Q: Which surface does this 81-residue minibinder cover on its target, an SDR family oxidoreductase from Acetobacter? The target sequence shown may be one domain of the protein.
Target: MRLALLDQDGDALGALASALPVDVLTVVGDVTDNTVLLRLRDETLTRFGDVGLLVNNVGVLSKAGPWASPDEWDRTLNVNFRAVLSTQHLFAPYMIAANRPSAVVNLGSKEGITTPPGHAAYSVAKAAVKVLTEQLAHQLLVSTGGTVSAHLLVPGLYMDPHEFPRQGRAS
Starting binder: DDDDDDDAAADNSPVVKLMKKLMKEDVGDDDVEITAEKDDDGEYRITVRDADGKVIMSVDFKDDDDSAAVLNIDAKKLKLN

In silico complex, binder last:
């Protein structure tokens, strides 16, 4: 399988790509920048064809409390939630159209479920990623019959789909 | 595209390696086991198990020459050793 990797740190991304024994496309940029996401999508599709697996591992811990400044809230939501939303908007239509066995995996957080004190904006953003992933999974089931799927990875809290948890199934 | 067997190719998959690293960084927990297998139809299955061996996630995708895995990452946290 070939790889398309996006990170803001070009040196770290280059080092990682050089350590991988496969063909790697690298895009250096901010995941909150729609131009960067468009470049990632368009170069991936041109060079490799379809997207078989999309992994959204974006997140920065934030200590912004319930009445932290609007700017602190915006930063937290833009990085931890908006970036995921934007990425799925740009990639999901192409994955649906290709209709190959493929998946979206969004890396969540226990804090988006347990909402511990001290990380209000982060917990809100990760709760939103959970809800977004459930909505995406429902739409992918309707649109592709399950050929394309979506998953939230939260170790220790994720329900096994074979046990058909209500949270992993669209109503 | 190497001389790997199907089982060895699944275990050595760059996607599986990256997913294992992401899990370790996010949870800081070595009680989670991530495995991969390739079925007779060429579909990959990545399976995540808890410490009791219970499957907590299973992801299916087809790996071929006309597709890629797309990942946004924090490469500083993902040292492949």
């Amino acid at each position: 399988m070939r790889l398309a990797l996006l990170d803001q740190d070009g040196d770290a991304l280059g080092a990682l790509a050089s350590a991988l024994p496969v063909d790697v496309l690298t895009v250096v940029g901010d995941v909150t920048d729609n131009t960067v996401l468009l470049r990632l999508r368009d170069e991936t599709l041109t060079r490799f064809g379809d997207v078989g697996l999309l992994v959204n591992n974006v997140g920065v811990l934030s200590k912004a409390g319930p009445w932290a400044s609007p700017d602190e809230w915006d930063r937290t939501l833009n990085v931890n939630f908006r970036a995921v939303l934007s990425t799925q908007h740009l990639f999901a239509p192409y994955m649906i159209a290709a209709n190959r066995p493929s998946a979206v995996v969004n890396l969540g957080s226990k804090e988006g479920i347990t909402t511990p004190p001290g990380h209000a904006a982060y917990s809100v953003a990760k709760a939103a990623v959970k809800v977004l992933t459930e909505q995406l999974a429902h739409q992918l089931l309707v649109s592709t019959g399950g050929t394309v799927s979506a998953h939230l990875l939260v170790p220790g809290l994720y329900m096994d789909p074979h046990e058909f948890p209500r949270q992993g199934r669209a109503s | 595209d190497d001389d790997d067997d199907d089982d060895a190719a699944a275990d050595n998959s760059p996607v599986v390696k990256l997913m294992k690293k992401l899990m370790k960084e996010d949870v800081g927990d070595d009680d989670v086991e991530i495995t991969a297998e390739k079925d007779d139809d060429g579909e990959y299955r990545i399976t995540v198990r808890d410490a009791d061996g219970k499957v907590i996630m299973s992801v299916d995708f087809k790996d071929d020459d006309d597709s890629a895995a797309v990942l946004n990452i924090d490469a500083k946290k993902l040292k492949l050793n």

A: It covers a largely nonpolar face built around two target strands, Arg2 to Asp7 and Leu53 to Asn56, flanked by helices and by loops near Arg100 and Tyr158. The binder's last strand, residues 67 to 72, hydrogen-bonds through its backbone to both target strands. Its helix, residues 14 to 27, and the strand from 56 to 63 lie alongside. All of this is computed: the poses are models, and every verdict on binding comes from a predicted interface score, not an experiment. The starting binder is the first "current lead".

Q: The first mutant is p.Asp26Tyr + p.Asp74Leu + p.Leu80Met. In the current lead, helix residue Asp26 only grazes target Pro155, loop residue Asp74 sits near the like-charged target Asp7, and Leu80, near the chain's end, rests against target Leu16 and Leu20. Verdict on predicted binding?

A: Detrimental, by a large predicted margin, so the lead stays. The model cannot place this mutant reliably, so its contacts can't be read and no single replacement can be blamed.

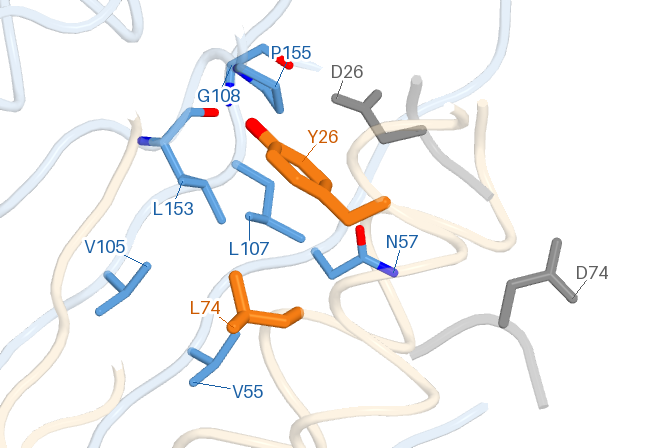
Binder p.Asp26Tyr and p.Asp74Leu, laid onto the earlier pose, with target Val55, Asn57, Leu153 and Pro155 among the residues drawn; old side chains are gray, new ones orange and target residues blue. These views use one predicted model apiece and draw its polar contacts as dashes; the text follows the consensus of the predictions, so the two can differ.

Q: Next, p.Leu18Ala + p.Ile56Ala + p.Leu78Ala. Helix residue Leu18 lies against target Leu3, strand residue Ile56 against target Tyr158, and loop residue Leu78 lightly meets target Leu16. True or false: compared with the current lead, this changes predicted binding very little.

A: False; predicted binding deteriorates, and the lead stays. Ala18 and Ala56 keep only slight contact with target Leu3 and Tyr158, while Ala78 shifts to a light touch on target Val60 and Leu61. Binder Ala75 and Leu80 also lose contact with target Leu16. The likely reason is size: alanine offers less nonpolar surface.

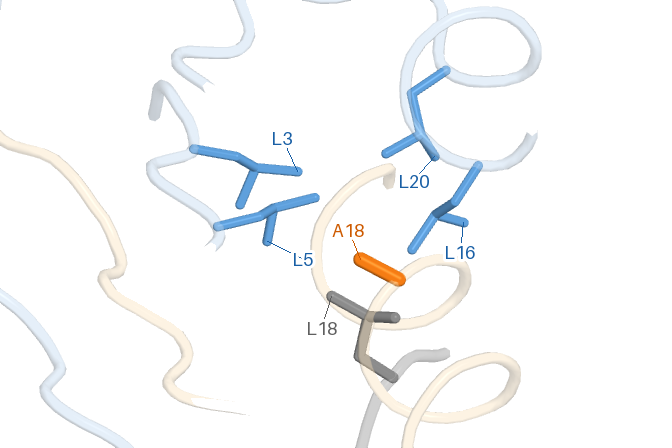
Binder p.Leu18Ala beside target Leu3, Leu5, Leu16 and Leu20.

Q: Now p.Asp65Ser + p.Asp66Asn + p.Ser67Asp, where a loop enters the last strand. The backbones of Asp65 and Asp66 hydrogen-bond to target Arg2 and Asp50 respectively, and Ser67 sits against target Asp50. Say whether the mutant raises predicted binding.

A: It doesn't; it is predicted to lower it, and the lead stays. The backbone bonds survive, and Asn66 adds one to target Arg2. Asp67 forms a salt bridge with target Arg100 but places its negative charge near target Asp50. That repulsion may cost more than the salt bridge returns, though the trio doesn't isolate it.

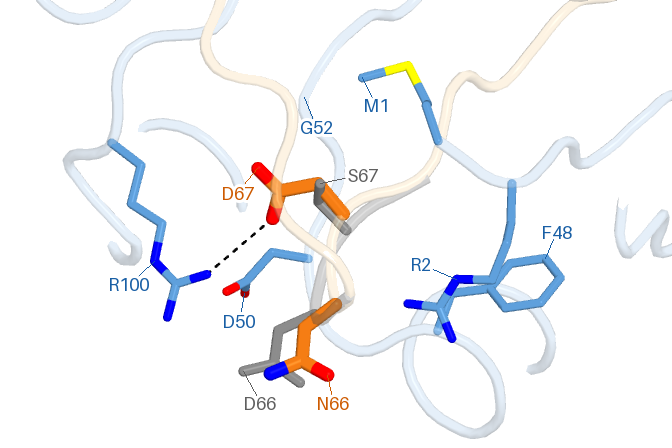
Binder p.Ser67Asp and p.Asp66Asn near target Arg2, Asp50 and Arg100.

Q: Take p.Glu43Arg + p.Ile56Phe + p.Asp60Val, all on strands. Glu43 lies against target Pro101, Ile56 against target Tyr158, and Asp60 lightly meets target Pro101, Ser102 and Ala103. Is predicted binding impaired?

A: No, it's preserved: the mutant is predicted to be about level, so the lead stays. Arg43 keeps target Pro101. Phe56 gives up target Tyr158 for slight contact with target Val154 and Gly156, and Val60 still grazes target Ser102 and Ala103. The contacts don't explain why the loss at 56 costs so little.

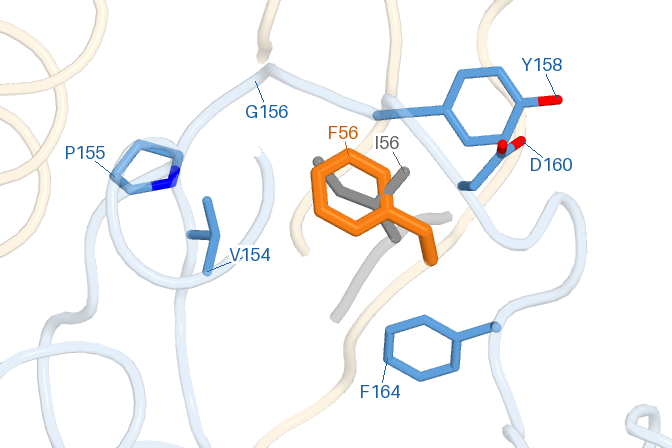
Binder p.Ile56Phe near target Val154, Gly156 and Tyr158.

Q: Consider p.Val15Tyr + p.Asp65Asn + p.Leu71Lys. Helix residue Val15 touches target Met1, and Asp65 makes its backbone bond to target Arg2. Leu71, in the last strand, pairs by backbone with target Ala4 and Leu6 while its side chain meets target Leu5 and Val55. If adopted, would the mutant be worth keeping for predicted binding?

A: No, predicted binding declines sharply with it, and the lead stays. Tyr15 gains target Leu3, and the backbone bonds at 65 and 71 hold. Lys71 loses target Leu5, however, and binder Ala69 loses target Met1 and Leu53. A charged lysine in such a nonpolar site is a plausible cause, though not an isolated one.

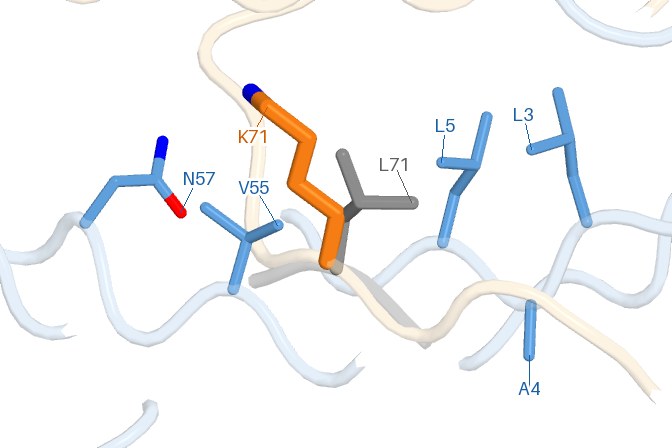
Binder p.Leu71Lys beside target Leu5, Val55 and Asn57.

Q: Next comes p.Lys62Ile + p.Asp74Val + p.Leu78Met. Strand residue Lys62 pairs by backbone with target Pro101 and rests against it, Asp74 sits near target Asp7, and Leu78 grazes target Leu16. Is this a stronger predicted binder than the current lead?

A: No, equivalent by prediction, so the lead stays. Ile62 keeps target Pro101 and adds Arg100. Val74 makes a backbone hydrogen bond to target Asp7, and both Val74 and Met78 meet target Leu16. Against that, binder Asp63 loses its side-chain bond to the backbone of target Met1, and Met19 loses target Val55. Gains and losses may cancel.

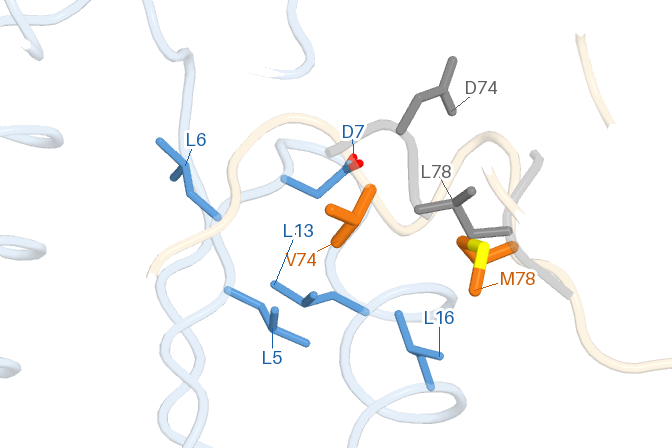
Binder p.Asp74Val and p.Leu78Met near target Asp7, Leu13 and Leu16.

Q: The mutant here is p.Val27Met + p.Phe61Tyr + p.Asp63Trp. Val27, at the helix end, touches target Pro155. On the neighboring strand, Phe61 covers target Met1 and Leu53, and Asp63 touches Met1 while its side chain hydrogen-bonds to that residue's backbone. Verdict on predicted binding?

A: Detrimental, plainly so in the prediction; the lead stays. Met27 keeps target Pro155, Tyr61 keeps Leu53 but not Met1, and Trp63 touches Met1 without the hydrogen bond. Tyrosine's added hydroxyl may suit this greasy spot poorly, but the three changes can't be separated.

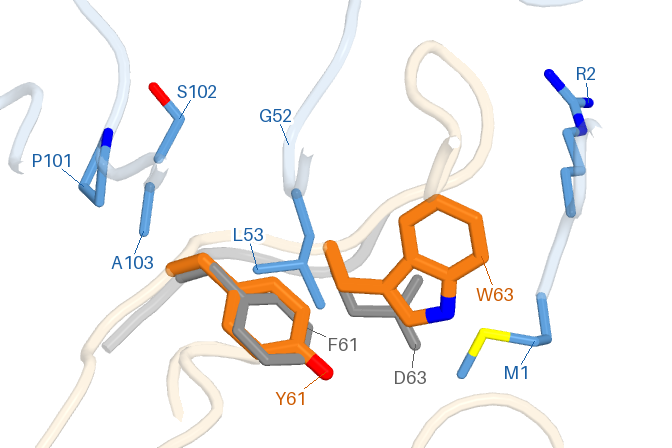
Binder p.Phe61Tyr and p.Asp63Trp around target Met1, Leu53 and Pro101.

Q: Then p.Glu43Arg + p.Val70Pro + p.Leu71Ile. Glu43 lies against target Pro101. Val70, mid-strand, fills a pocket of target Leu40, Thr44, Val51, Leu54 and Phe91 and pairs by backbone with Leu53 and Val55. Leu71 meets target Leu5 and Val55 and pairs with Ala4 and Leu6. True or false: predicted binding changes very little.

A: False; predicted binding deteriorates, and the lead stays. Arg43 and Ile71 keep their predecessors' contacts. Pro70 loses target Thr44 and its backbone bond with target Leu53. Proline is generally a poor fit for strand pairing, which makes it the likeliest culprit, though not a proven one.

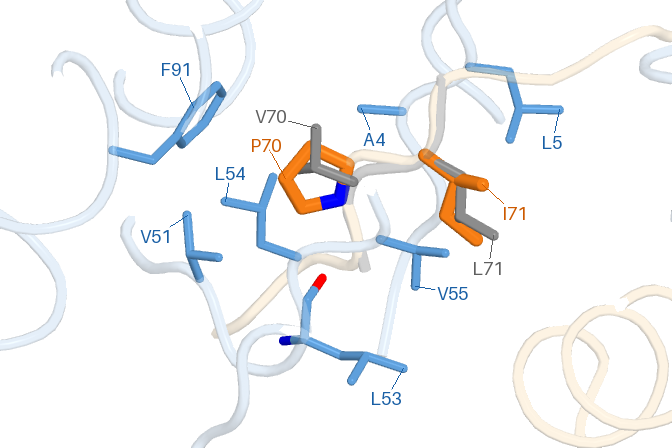
Binder p.Val70Pro and p.Leu71Ile beside target Val51, Leu53, Leu54 and Val55.

Q: Try p.Leu22Ile + p.Ile56Leu + p.Val59Ile. Helix residue Leu22 touches target Asn57, while strand residues Ile56 and Val59 touch target Tyr158 and the pair Val105 and His151. Say whether the mutant raises predicted binding.

A: It does, by a plain predicted margin, and all three replacements carry forward into a new lead. Every new side chain meets the same target residues as the old one. These are small changes of nonpolar shape, and the contacts don't show which one matters.

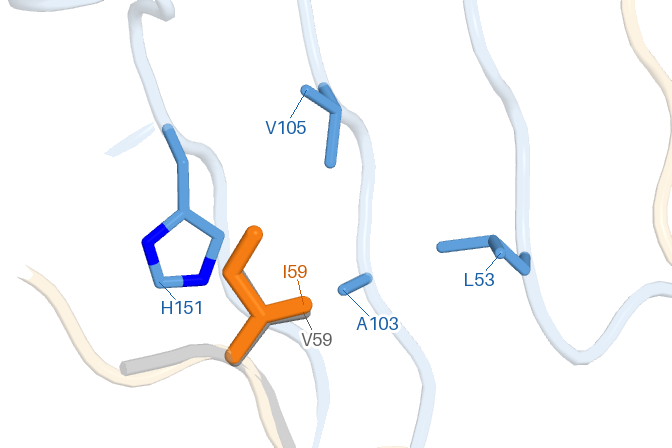
Binder p.Val59Ile beside target Leu53, Ala103, Val105 and His151.

Q: On that lead, p.Val27Ile + p.Leu71Phe. Val27 now only grazes target Pro155, Gly156 and Tyr158; Leu71 still sits on target Leu5 and Val55, with backbone bonds to Ala4 and Leu6. Is predicted binding impaired?

A: No, it's preserved, with the prediction about level, so the lead stays. Ile27 makes firmer contact with target Tyr158, and Phe71 adds Leu3 while keeping its other partners. Elsewhere, binder Asn72 loses its side-chain bond to the backbone of target Asn57, and Val70 loses target Thr44. Those losses may offset the added nonpolar contact.

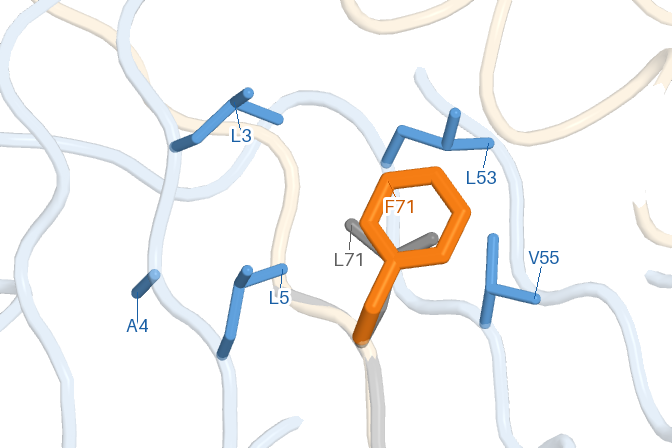
Binder p.Leu71Phe beside target Leu3, Leu5 and Val55.

Q: Next, p.Leu18Ile + p.Asp66Asn + p.Asn72Phe. Leu18 now meets target Leu16, and Asp66 pairs by backbone with target Asp50. Asn72, ending the last strand, touches target Leu6, Val31, Asn56 and Val58, pairs by backbone with Val55 and Asn57, and uses its side chain to hydrogen-bond Asn56 and the backbones of Asn57 and Val58. Would it be worth keeping for predicted binding?

A: Not especially; predicted binding barely changes, and the lead stays. Ile18 only grazes target Leu3, and Asn66 keeps its bond. Phe72 reaches target Leu37, Leu40 and Thr87 but loses the side-chain hydrogen bonds and the backbone bond with Asn57. It seems to trade polar contacts for nonpolar ones.

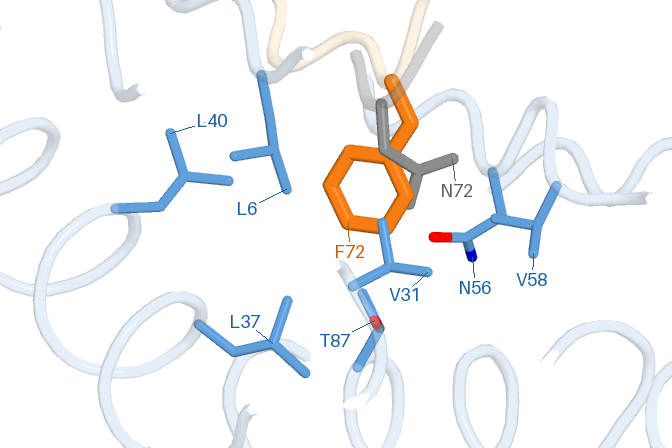
Binder p.Asn72Phe among target Val31, Leu37, Leu40 and Thr87.

Q: Consider p.Ser58Thr + p.Ala75Pro + p.Lys76Arg. Strand residue Ser58 grazes target His151. In the loop after the last strand, Ala75 makes a backbone bond to target Asp7 and touches Ala12, Leu13 and Leu16, while Lys76 forms a salt bridge with target Asp9. Is this a stronger predicted binder than the current lead?

A: No, equivalent by prediction, and the lead stays. Thr58 changes nothing visible. Pro75 loses the backbone bond but still touches target Asp7 and the three nonpolar residues. Arg76 keeps the salt bridge, as expected of another positive side chain, and adds target Ala12.

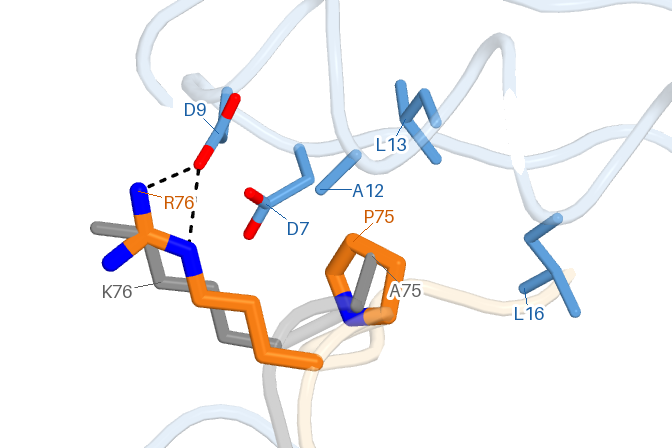
Binder p.Ala75Pro and p.Lys76Arg near target Asp7, Asp9, Ala12 and Leu16.

Q: Now p.Asp29Gln + p.Asp66Pro + p.Leu78Tyr, all in loops. Asp29 has no steady target contact, Asp66 pairs by backbone with target Asp50, and Leu78 grazes target Leu16. Verdict on predicted binding?

A: Detrimental, with a large predicted drop; the lead stays. The model finds no dependable placement, so there are no contacts to compare. Proline at a backbone-bonded position is a reasonable suspect, but the other two changes aren't excluded.

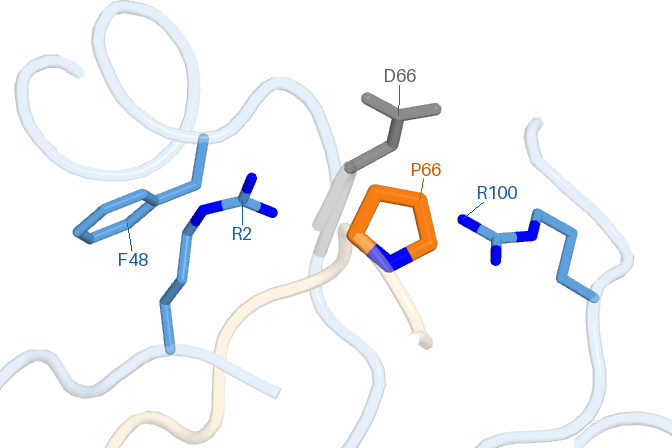
Binder p.Asp66Pro near target Arg2, Phe48 and Arg100.

Q: Then p.Asp29Ser + p.Ala68Glu + p.Ile73Arg. Asp29 again lacks a steady contact. Ala68, in the last strand, lies against target Arg2 and Phe48 and pairs by backbone with Asp50 and Gly52. Ile73, just past that strand, sits on target Leu5 and pairs with Leu6. True or false: predicted binding changes very little.

A: False; predicted binding deteriorates severely, and the lead stays. Again the pose is too uncertain to interpret. Two larger, charged side chains replace small or nonpolar ones in close contact with the target, which probably hurts, but their shares are unknown.

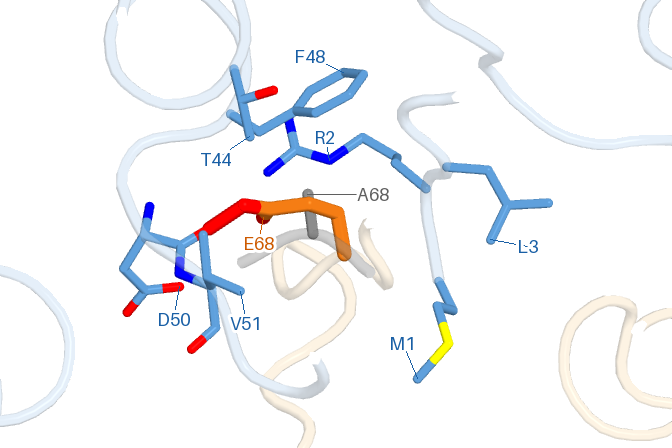
Binder p.Ala68Glu near target Arg2, Phe48, Asp50 and Val51.

Q: Take p.Val27Ile + p.Ile59Val + p.Asn72Phe. Val27 grazes target Pro155, Gly156 and Tyr158; Ile59 covers target Val105 and His151; Asn72 has the polar and backbone bonds already described. Say whether the mutant raises predicted binding.

A: It does, plainly, and all three replacements join the lead, returning 59 to its starting valine. Ile27 meets target Leu153 and Tyr158, and Val59 keeps both partners. Phe72 reaches target Leu37, Leu40, Leu54, Thr87 and Phe91 and, this time, keeps both backbone bonds. Added nonpolar contact may outweigh the lost side-chain hydrogen bonds, but Phe72 came without a gain in the earlier trio, so it can't take sole credit.

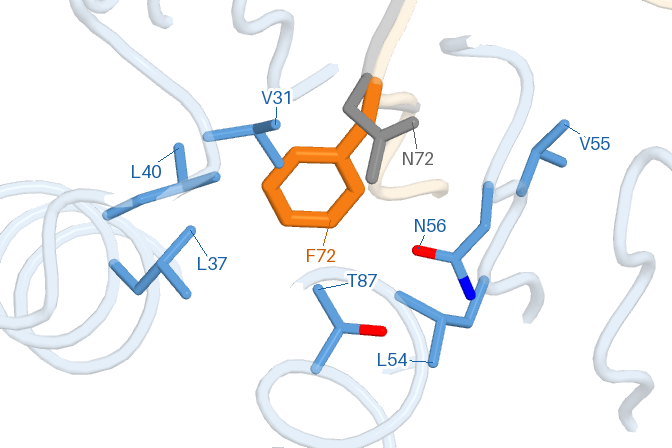
Binder p.Asn72Phe among target Leu37, Leu40, Leu54 and Thr87.

Q: On this lead, p.Ile27Leu + p.Phe72Ile. Ile27 touches target Leu153 and Tyr158; Phe72 fills the nonpolar pocket just described and pairs by backbone with target Val55 and Asn57. Is predicted binding impaired?

A: Not at all; it's enhanced, plainly, and both replacements carry forward. Leu27 meets target Leu153 and Pro155. Ile72 touches fewer residues, namely Leu6, Val31, Leu40, Val58 and Thr87, but keeps both backbone bonds. Nearby, binder Asp30 gains side-chain hydrogen bonds to the backbones of target Gly156 and Leu157. Those bonds may help, though the pair can't be split.

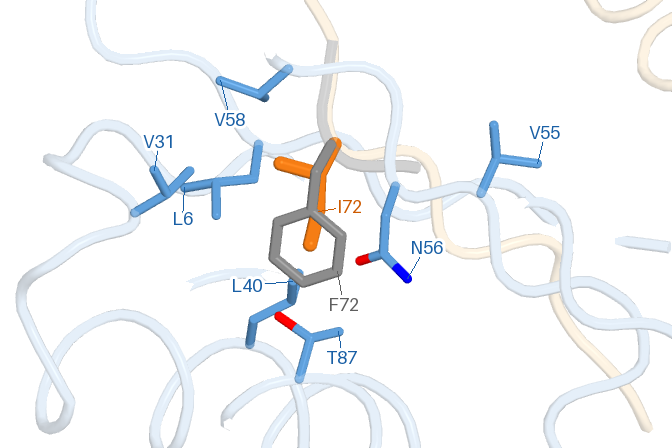
Binder p.Phe72Ile beside target Leu6, Val31, Leu40, Val58 and Thr87.

Q: Next, p.Asp60Arg + p.Leu71Phe + p.Ile72Phe. Strand residue Asp60 grazes target Pro101, Ser102, Ala103 and Ser149; Leu71 lies on target Leu3, Leu5 and Val55; Ile72 has the contacts just listed. If adopted, would the mutant be worth keeping for predicted binding?

A: No, predicted binding declines with it, and the lead stays. Arg60 loses its light touch on target Ser149, and Phe71 keeps its predecessor's contacts. Phe72 regains target Leu37, Leu54 and Phe91, yet binder Asp30 loses Gly156. More contact at 72 evidently isn't enough here, perhaps because the larger ring disturbs its surroundings.

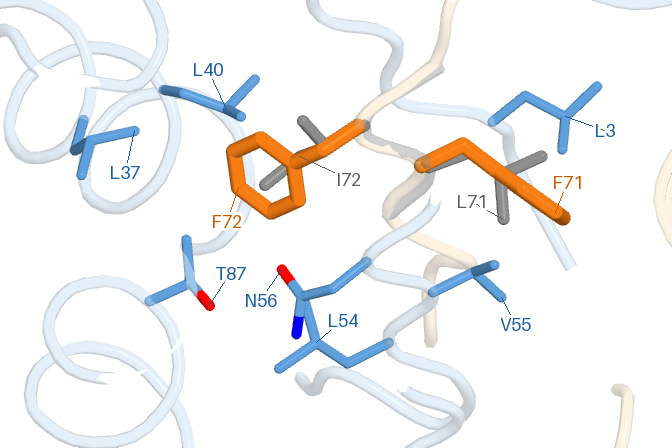
Binder p.Ile72Phe and p.Leu71Phe among target Leu3, Leu37, Leu54 and Thr87.

Q: And p.Asp60Arg + p.Ile72Phe, with residue 71 left as leucine? The old residues have the same contacts as before. Is this a stronger predicted binder than the current lead?

A: No, weaker, by a large predicted margin; the lead stays. Phe72 touches target Leu6, Val31, Leu40, Asn56, Val58 and Thr87 but loses the backbone bond with Asn57. Binder Asp30 again loses target Gly156, and Asp26 loses Leu153. The ring's size may be to blame, but Arg60 is present both times, so the two remain entangled.

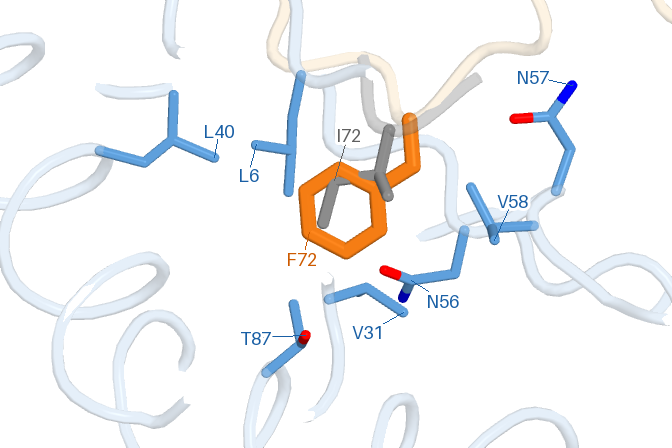
Binder p.Ile72Phe beside target Val31, Leu40, Asn56 and Thr87.

Q: Which design is the overall best, then?

A: The lead carrying p.Leu22Ile + p.Val27Leu + p.Ile56Leu + p.Asn72Ile relative to the start. It is predicted to bind far better than the starting design; whether it really binds is unknown.
Final binder: DDDDDDDAAADNSPVVKLMKKIMKEDLGDDDVEITAEKDDDGEYRITVRDADGKVLMSVDFKDDDDSAAVLIIDAKKLKLN

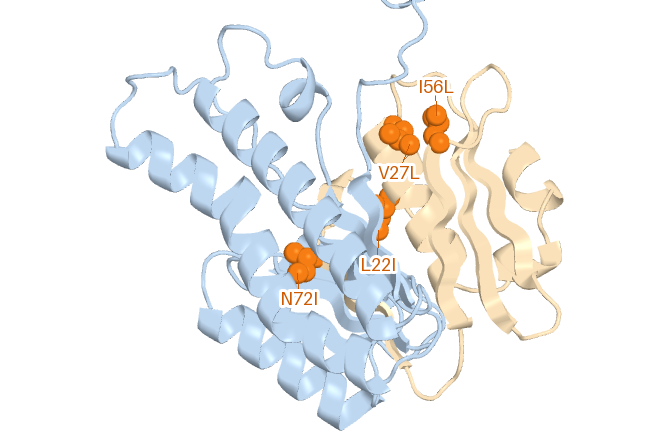
The whole final complex, with the target pale blue, the binder pale orange and the side chains that differ from the start as orange spheres.

Q: So what does this target want from a binder?

A: The predictions favor a last strand, residues 67 to 72, that keeps its backbone bonds to both target strands. Its inward side chains should be nonpolar: valine at 70, leucine at 71, and isoleucine at 72, where phenylalanine gives mixed results. Small Ala68 also belongs here. The sets with proline at 66 or 70, lysine at 71, or charge at 68 and 73 all fare worse, though none of those changes was tested alone.

Around the strand, the predictions favor medium-sized nonpolar side chains at 18, 22, 27, 56 and 59; trimming 18, 56 and 78 together to alanine is costly. Near target Gly156 and Leu157, Asp30 is worth preserving for its hydrogen bonds. A positive residue at 76 suits target Asp9, while extra negative charge near target Asp50 looks unwise. Above all, a longer list of contacts doesn't guarantee a better prediction: isoleucine at 72 touches less than phenylalanine, yet sits in the best design.